A minibinder against the molybdopterin synthase sulfur carrier subunit

The binder covered a patch of strands and loops on the molybdopterin synthase sulfur carrier subunit from Nitrospirota. This surface mixed aromatic and other nonpolar side chains with polar and charged ones, and ran out to the C-terminal tail. The binder, 77 residues long, lay against it mainly through its first two helices.

Target sequence: MITIKLFALLRDREGAGTLAVTTQAGRVDELLAQIAREYPSLAELITHGSLLVSVNQEFATKESAVRDGDEVALMPPFSGG

Starting binder sequence: MSPAKREAVLRGLSQIAVLADRVKDPEEQMELIDLVIKLSEGYGVELDEVLRFMEENGFRVSSELIEKLREARAARQ

All structures were modelled, and whether a mutation strengthened, weakened or preserved binding was decided by computation, not measurement. Each mutant was built on the reference, meaning the best design up to that point, and compared with it. Mutations were always in the binder.

In simulations of the complex, the mutant combining Glu31 to Trp and Lys38 to His bound far less favorably than the starting reference. Glu31, on helix 2, had formed salt bridges with the target's Lys5 and Arg11 and rested against its Phe7. Tryptophan packed on the target's Lys5, Phe7 and Ala73 but had no charge to offer. His38 kept the lysine's contact with target Gln57, while binder Leu39 lost that residue and binder Tyr43 lost its hydrogen bond to the target's Phe59 backbone. The missing salt bridges were a plausible cause, though the two mutations could not be separated.

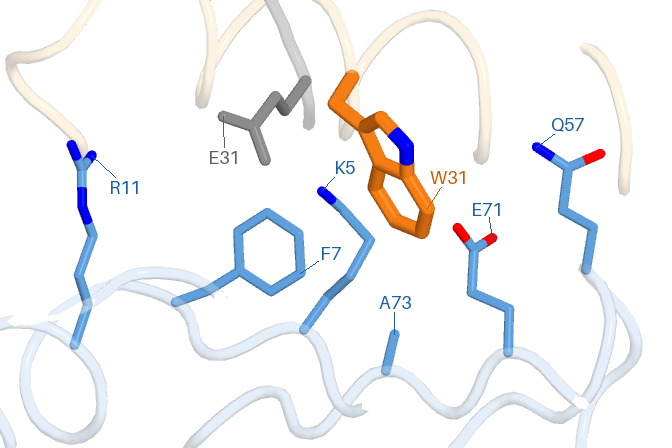
Glu31 to Trp near target Lys5, Phe7, Arg11 and Ala73, with the old side chain in gray, the new one in orange and target residues in blue. Only one of the repeated predictions is pictured each time, with dashes for its possible hydrogen bonds; the discussion ignores those that don't recur across predictions.

With Ile16 to Tyr and Leu35 to Trp, the prediction was that the binder held the target far worse. Ile16, on helix 1, had sat against the target's Leu52, Phe59 and Met75, and Leu35, on helix 2, had also touched Met75. The mutant could not be placed on the target with confidence, so its contacts were unknown. Two larger rings may have overfilled this nonpolar center.

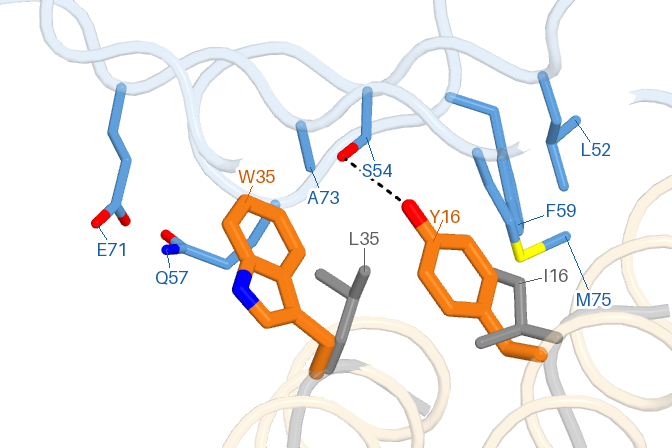
Ile16 to Tyr and Leu35 to Trp, with target Leu52, Phe59 and Met75.

Glu28 to Leu and Glu31 to Val were made together on helix 2; predicted affinity fell far below that of the reference. Glu28 had packed on the target's Phe7 and Arg11, formed a salt bridge with Arg11 and hydrogen-bonded to the backbone of Ala8. Again no reliable bound arrangement emerged. Neither nonpolar replacement could pair with a charge, which probably left the target's basic patch without partners.

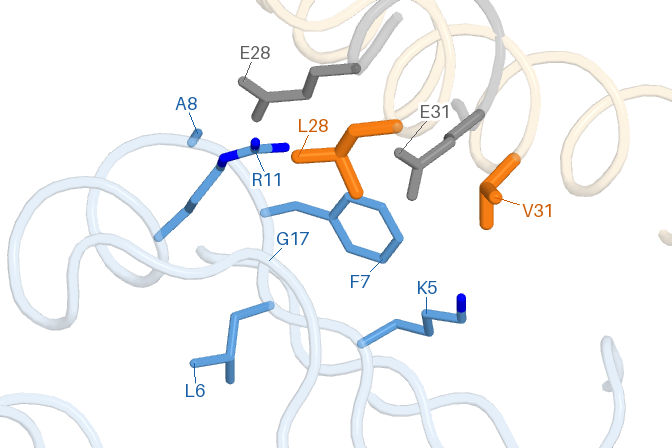
Glu28 to Leu and Glu31 to Val, with target Lys5, Phe7, Ala8 and Arg11.

Given Glu31 to Leu alone, the model expected diminished binding. Leucine still lay against the target's Phe7, but the salt bridges to its Lys5 and Arg11 were gone. This single mutation suggested that the charge at position 31 mattered in its own right, and that nonpolar packing did not make up for it.

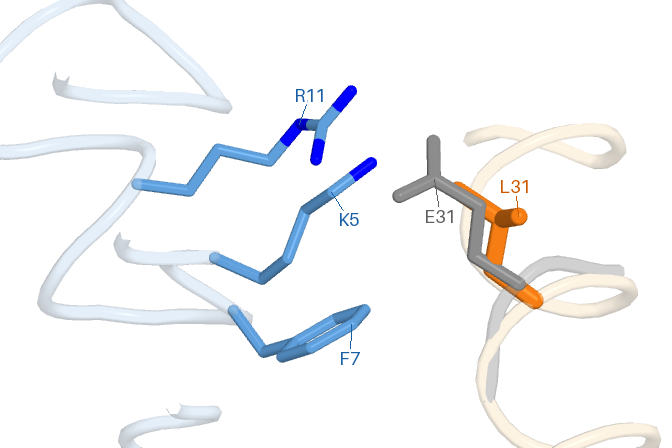
Glu31 to Leu, with target Lys5, Phe7 and Arg11.

In the modelled complex, the Asn57 to His mutant bound about as favorably as the reference. Position 57 lay on the binder's helix 3, and neither side chain made steady contact with the target, so there was little to gain or lose. The starting design remained the reference.

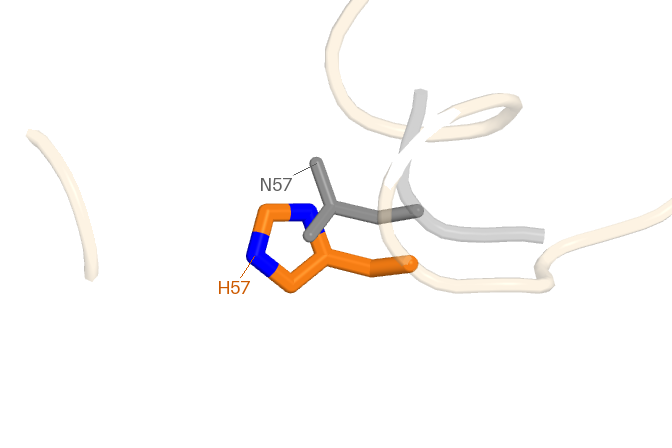
Asn57 to His, with no target residue close enough to be drawn.

With Leu19 to His and Gly42 to Arg, the prediction was that the binder held the target better. On helix 1, His19 kept the leucine's packing against the target's Ala8, Met75 and Pro76, and added a hydrogen bond to the Pro76 backbone. On helix 2, where glycine had made no lasting contact, Arg42 reached the target's Glu58 and formed a salt bridge. Binder Gln15 also picked up target Pro77, while binder Leu35 left target Met75. Both new residues supplied a polar partner that had been missing, and either or both could have accounted for the gain. This mutant became the reference.

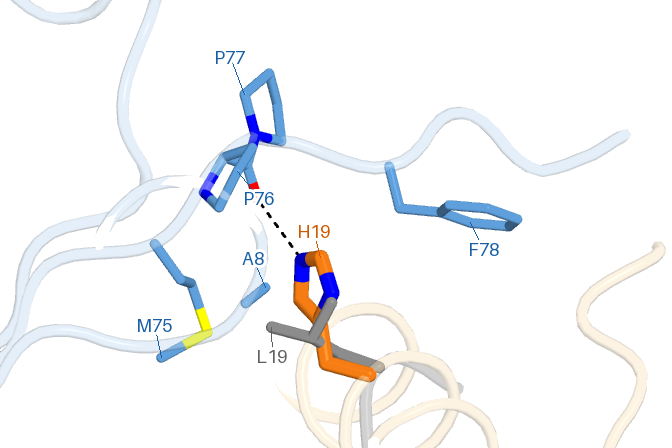
Leu19 to His, with target Ala8, Met75, Pro76, Pro77 and Phe78.

Gly12 to Glu was made on helix 1; predicted affinity dropped far below that of the new reference. Glycine had only grazed the target's Leu52 and Phe59, and glutamate packed against both. However, binder Val9 lost target Phe59, and binder Gln15 lost both target Pro77 and its hydrogen bond to the Phe78 backbone. A side chain here seemed to wedge the helix away, and a charge was also a poor match for these nonpolar neighbors.

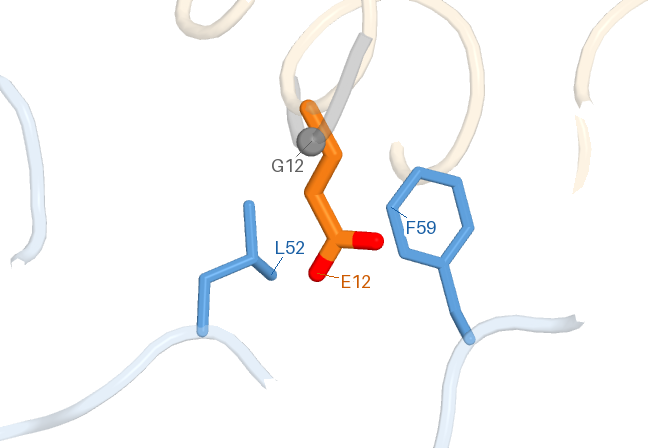
Gly12 to Glu, with target Leu52 and Phe59.

Given Gly12 to Pro, the model expected greatly diminished binding. Proline also pressed against the target's Leu52 and Phe59, and binder Val9 again lost its contact with the latter. Proline tends to distort a helix, but the loss shared by a charged and an uncharged replacement pointed to lack of room as the common cause.

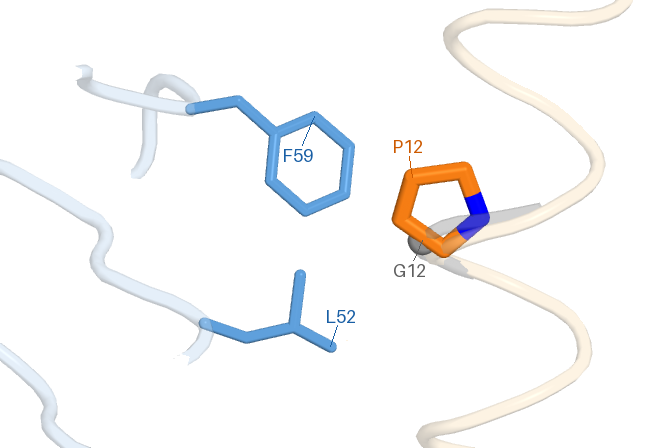
Gly12 to Pro, with target Leu52 and Phe59.

In simulations, the Tyr43 to Ala mutant bound far less favorably than the reference. This helix 2 tyrosine had packed on the target's Glu58 and Phe59 and hydrogen-bonded to the Phe59 backbone, whereas alanine made no steady contact. Binder Arg42 gained a hydrogen bond to the target's Asn56 backbone, but on helix 1, Gln15 lost target Pro77 and its bond to Phe78, and Ile16 lost target Leu52. The tyrosine appeared to be an anchor that helped to position both helices.

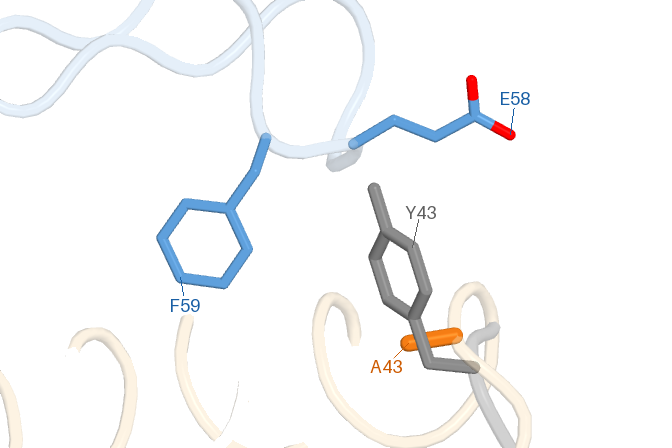
Tyr43 to Ala, with target Glu58 and Phe59.

With Leu39 to Phe, the prediction was that the binder held the target far worse. Leu39, on helix 2, had lain along the target's Gln57, Glu58 and Phe59, and the ring exchanged Glu58 for Ser54. Binder Leu35 gained target Phe7, but the binder's Val9, Gln15 and His19 lost the target's Phe59, Pro77 and Ala8 respectively. The ring was probably too bulky, shifting the binder at the expense of helix 1.

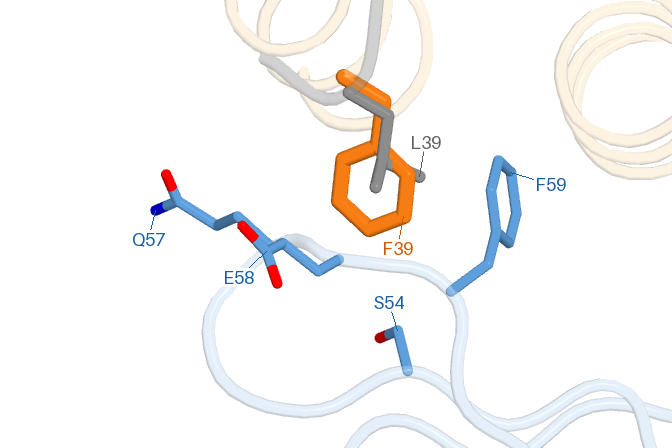
Leu39 to Phe, with target Ser54, Gln57, Glu58 and Phe59.

His19 to Glu was made on helix 1; predicted affinity was far lower than that of the reference. Glutamate touched the target's Ala8 and Phe78 but gave up Met75, Pro76 and the backbone hydrogen bond. Binder Leu35 regained target Met75, while binder Gln15 and Val18 lost contacts with the target's tail. A carboxylate cannot donate a hydrogen bond to a backbone carbonyl as histidine can, and its charge was likely unwelcome in a site that had also accepted leucine.

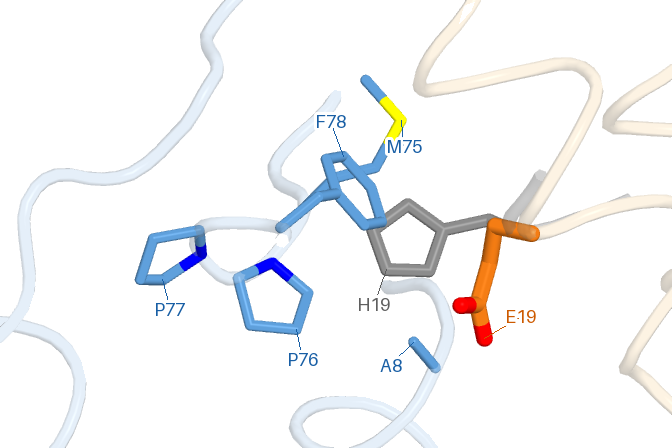
His19 to Glu, with target Ala8, Met75, Pro76, Pro77 and Phe78.

Given Arg22 to Ser, the model expected diminished binding. The long arginine on helix 1 had lain against the target's Phe78, and serine fell short of it. Binder Gln15 lost target Pro77, the binder's own Phe59 lost target Gly80, and binder Glu28 ended up near the like charge of target Asp12. Arginine stacks well on aromatic rings, so it may have helped to hold the tail in place.

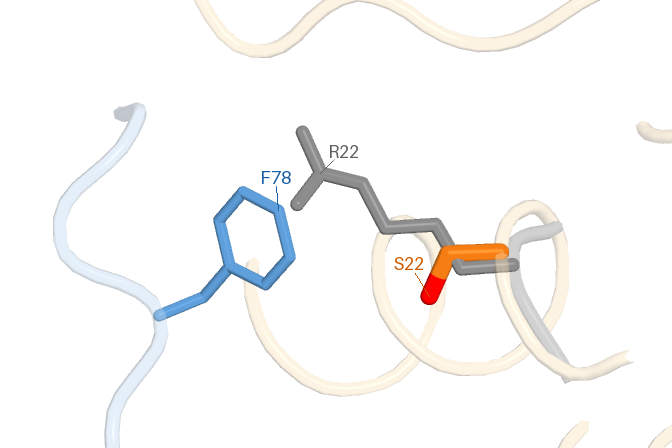
Arg22 to Ser, with target Phe78.

In the modelled complex, the mutant combining Gln15 to Met and Arg42 to Lys bound far less favorably than the reference. Gln15 had packed on the target's Pro77 and Phe78 and hydrogen-bonded to the Phe78 backbone, whereas methionine merely brushed its Leu52. Lys42 still touched target Glu58 but formed no salt bridge, despite keeping the positive charge. Binder Phe59 also lost target Gly80. Each mutation removed a polar link, so the loss could not be assigned to just one.

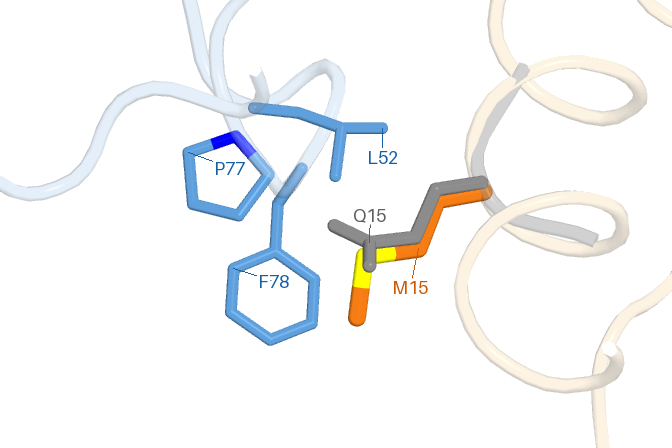
Gln15 to Met, with target Leu52, Pro77 and Phe78.

With Gly58 to His, the prediction was that the binder held the target about as well as before. This loop glycine had only skimmed the target's terminal Gly80 and Gly81, and histidine made no lasting contact. So faint a touch apparently counted for little, and the mutation was not kept.

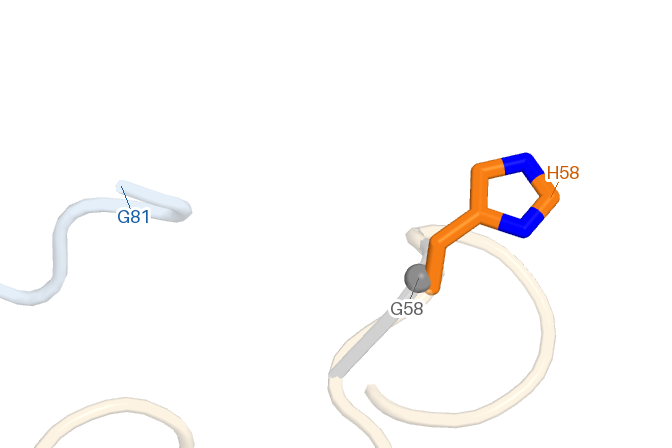
Gly58 to His, with target Gly81.

Ile37 to Phe was made on helix 2; predicted affinity rose above that of the reference. Neither residue made steady contact with the target, so the interface contacts did not explain the gain. A change in the binder's own packing was one possibility. This mutant became the reference.

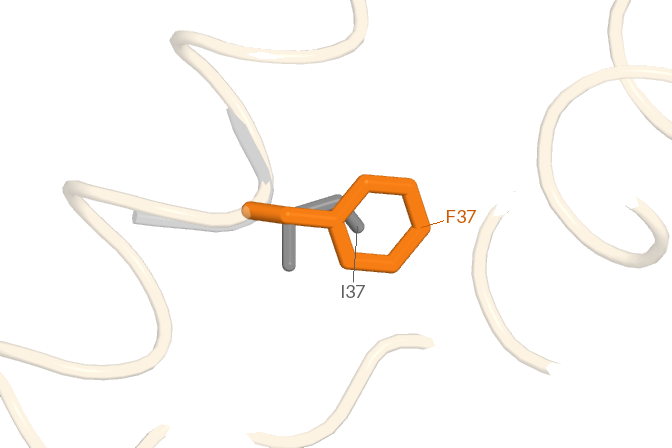
Ile37 to Phe, with no target residue near enough to be drawn.

Given Asn57 to Asp, the model expected essentially unaltered binding. In the current reference the asparagine just reached the target's Gly81, and aspartate made no steady contact. As with histidine earlier, this helix 3 position seemed too peripheral to matter, and asparagine stayed.

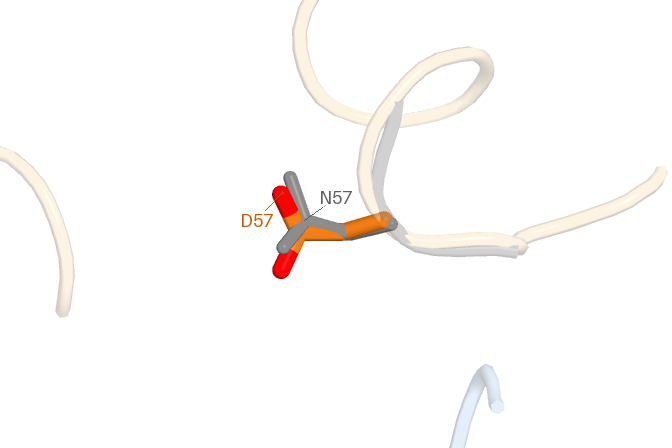
Asn57 to Asp, with no target residue within drawing range.

In simulations, the Asp25 to Gln mutant bound about as favorably as the reference. Asp25, in the loop between the first two helices, had only a glancing contact with target Arg11, and glutamine had no steady one. Unlike Glu31, this acid had formed no salt bridge, which probably explained why its charge could be spared. The reference was unchanged.

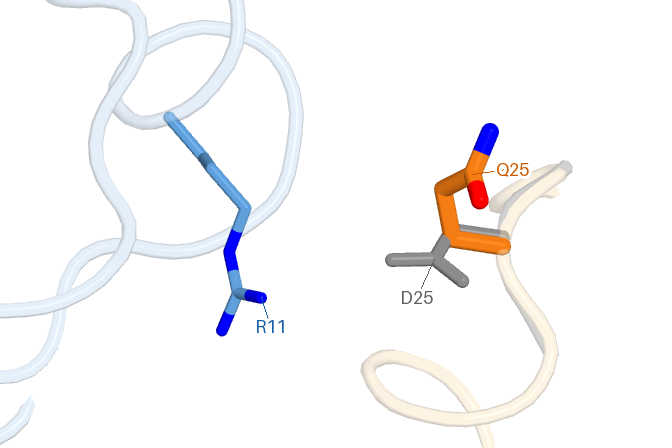
Asp25 to Gln, with target Arg11.

With Leu39 to Ile, the prediction was that the binder held the target better. Isoleucine kept the target's Gln57 and Phe59 and let go of its Glu58, while nearby binder Arg42 gained a hydrogen bond to the target's Asn56 backbone. Binder Ile16 no longer packed on target Leu52, nor binder Tyr43 on target Phe59, although the tyrosine's hydrogen bond survived. Whereas phenylalanine had added bulk, isoleucine only changed the branching, which may have let helix 2 settle more comfortably. This mutant became the reference.

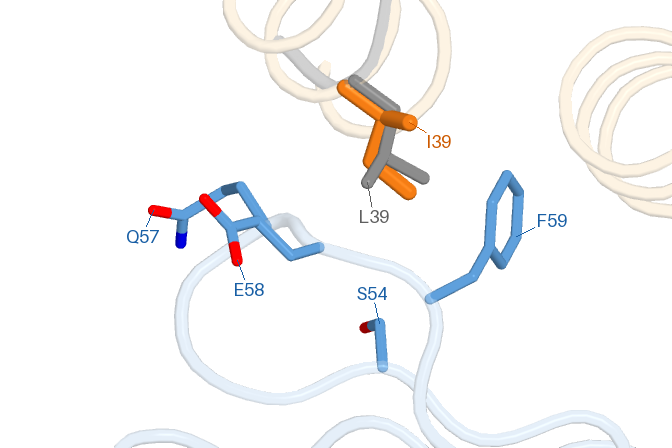
Leu39 to Ile, with target Ser54, Gln57, Glu58 and Phe59.

Lys24 to Glu was made in the loop after helix 1; predicted affinity roughly matched that of the reference. Neither side chain made lasting contact with the target, which fitted the lack of response to reversing the charge. Lysine was retained.

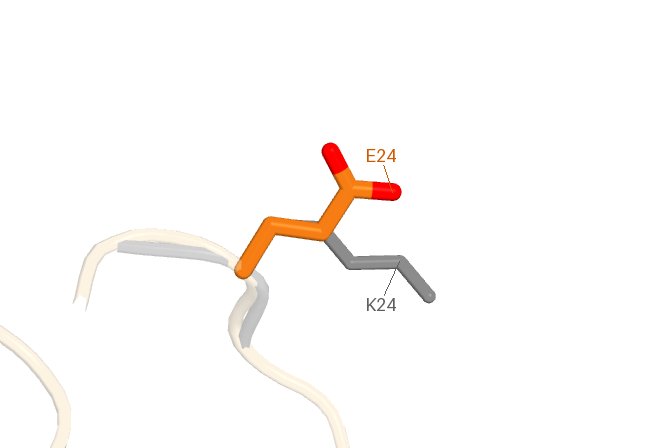
Lys24 to Glu, with no target residue close enough to be shown.

The best design overall carried Leu19 to His, Ile37 to Phe, Leu39 to Ile and Gly42 to Arg. It was predicted to bind far better than the starting design, and its interface was modelled with confidence.

Final binder sequence: MSPAKREAVLRGLSQIAVHADRVKDPEEQMELIDLVFKISERYGVELDEVLRFMEENGFRVSSELIEKLREARAARQ

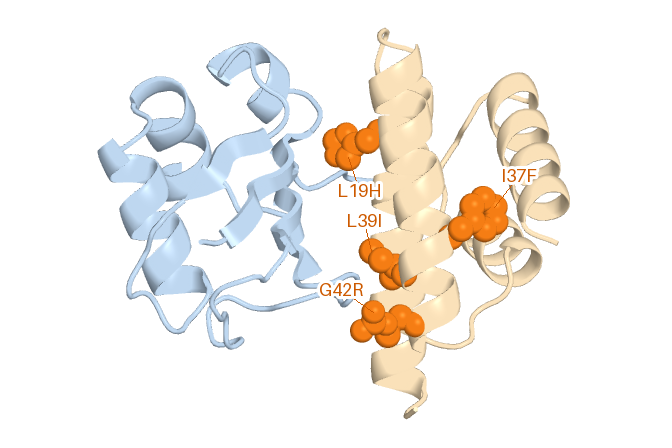
The whole final complex, with the target in pale blue, the binder in pale orange and the side chains that differ from the start as orange spheres.

Across the target's nonpolar center of Phe7, Leu52, Phe59 and Met75, the predictions favored modestly sized aliphatic side chains, represented by the binder's Val9, Leu13, Ile16, Leu32 and Ile39, with glycine at position 12. They disfavored a side chain at 12, phenylalanine at 39 and the pairing of large aromatics at 16 and 35. Extra contacts at a mutated position did not help when its neighbors lost theirs.

Around that center, the predictions favored well-matched polar partners. The target's Arg11 was best met by the binder's Glu28 and Glu31, with the clearest evidence for Glu31. The target's Asn56 to Phe59 stretch suited binder Tyr43, for its ring and backbone hydrogen bond, and Arg42, for its salt bridge to Glu58. The target's Pro76 to Phe78 segment suited hydrogen-bonding side chains at binder positions 15 and 19, glutamine and histidine, together with a long Arg22 against Phe78. The changes to avoid were nonpolar replacements for Glu31, an acid at 19 and short side chains at 22 or 43. Phenylalanine was preferred at 37 for reasons the contacts did not reveal, while binder positions 24, 25, 57 and 58 tolerated the substitutions tried.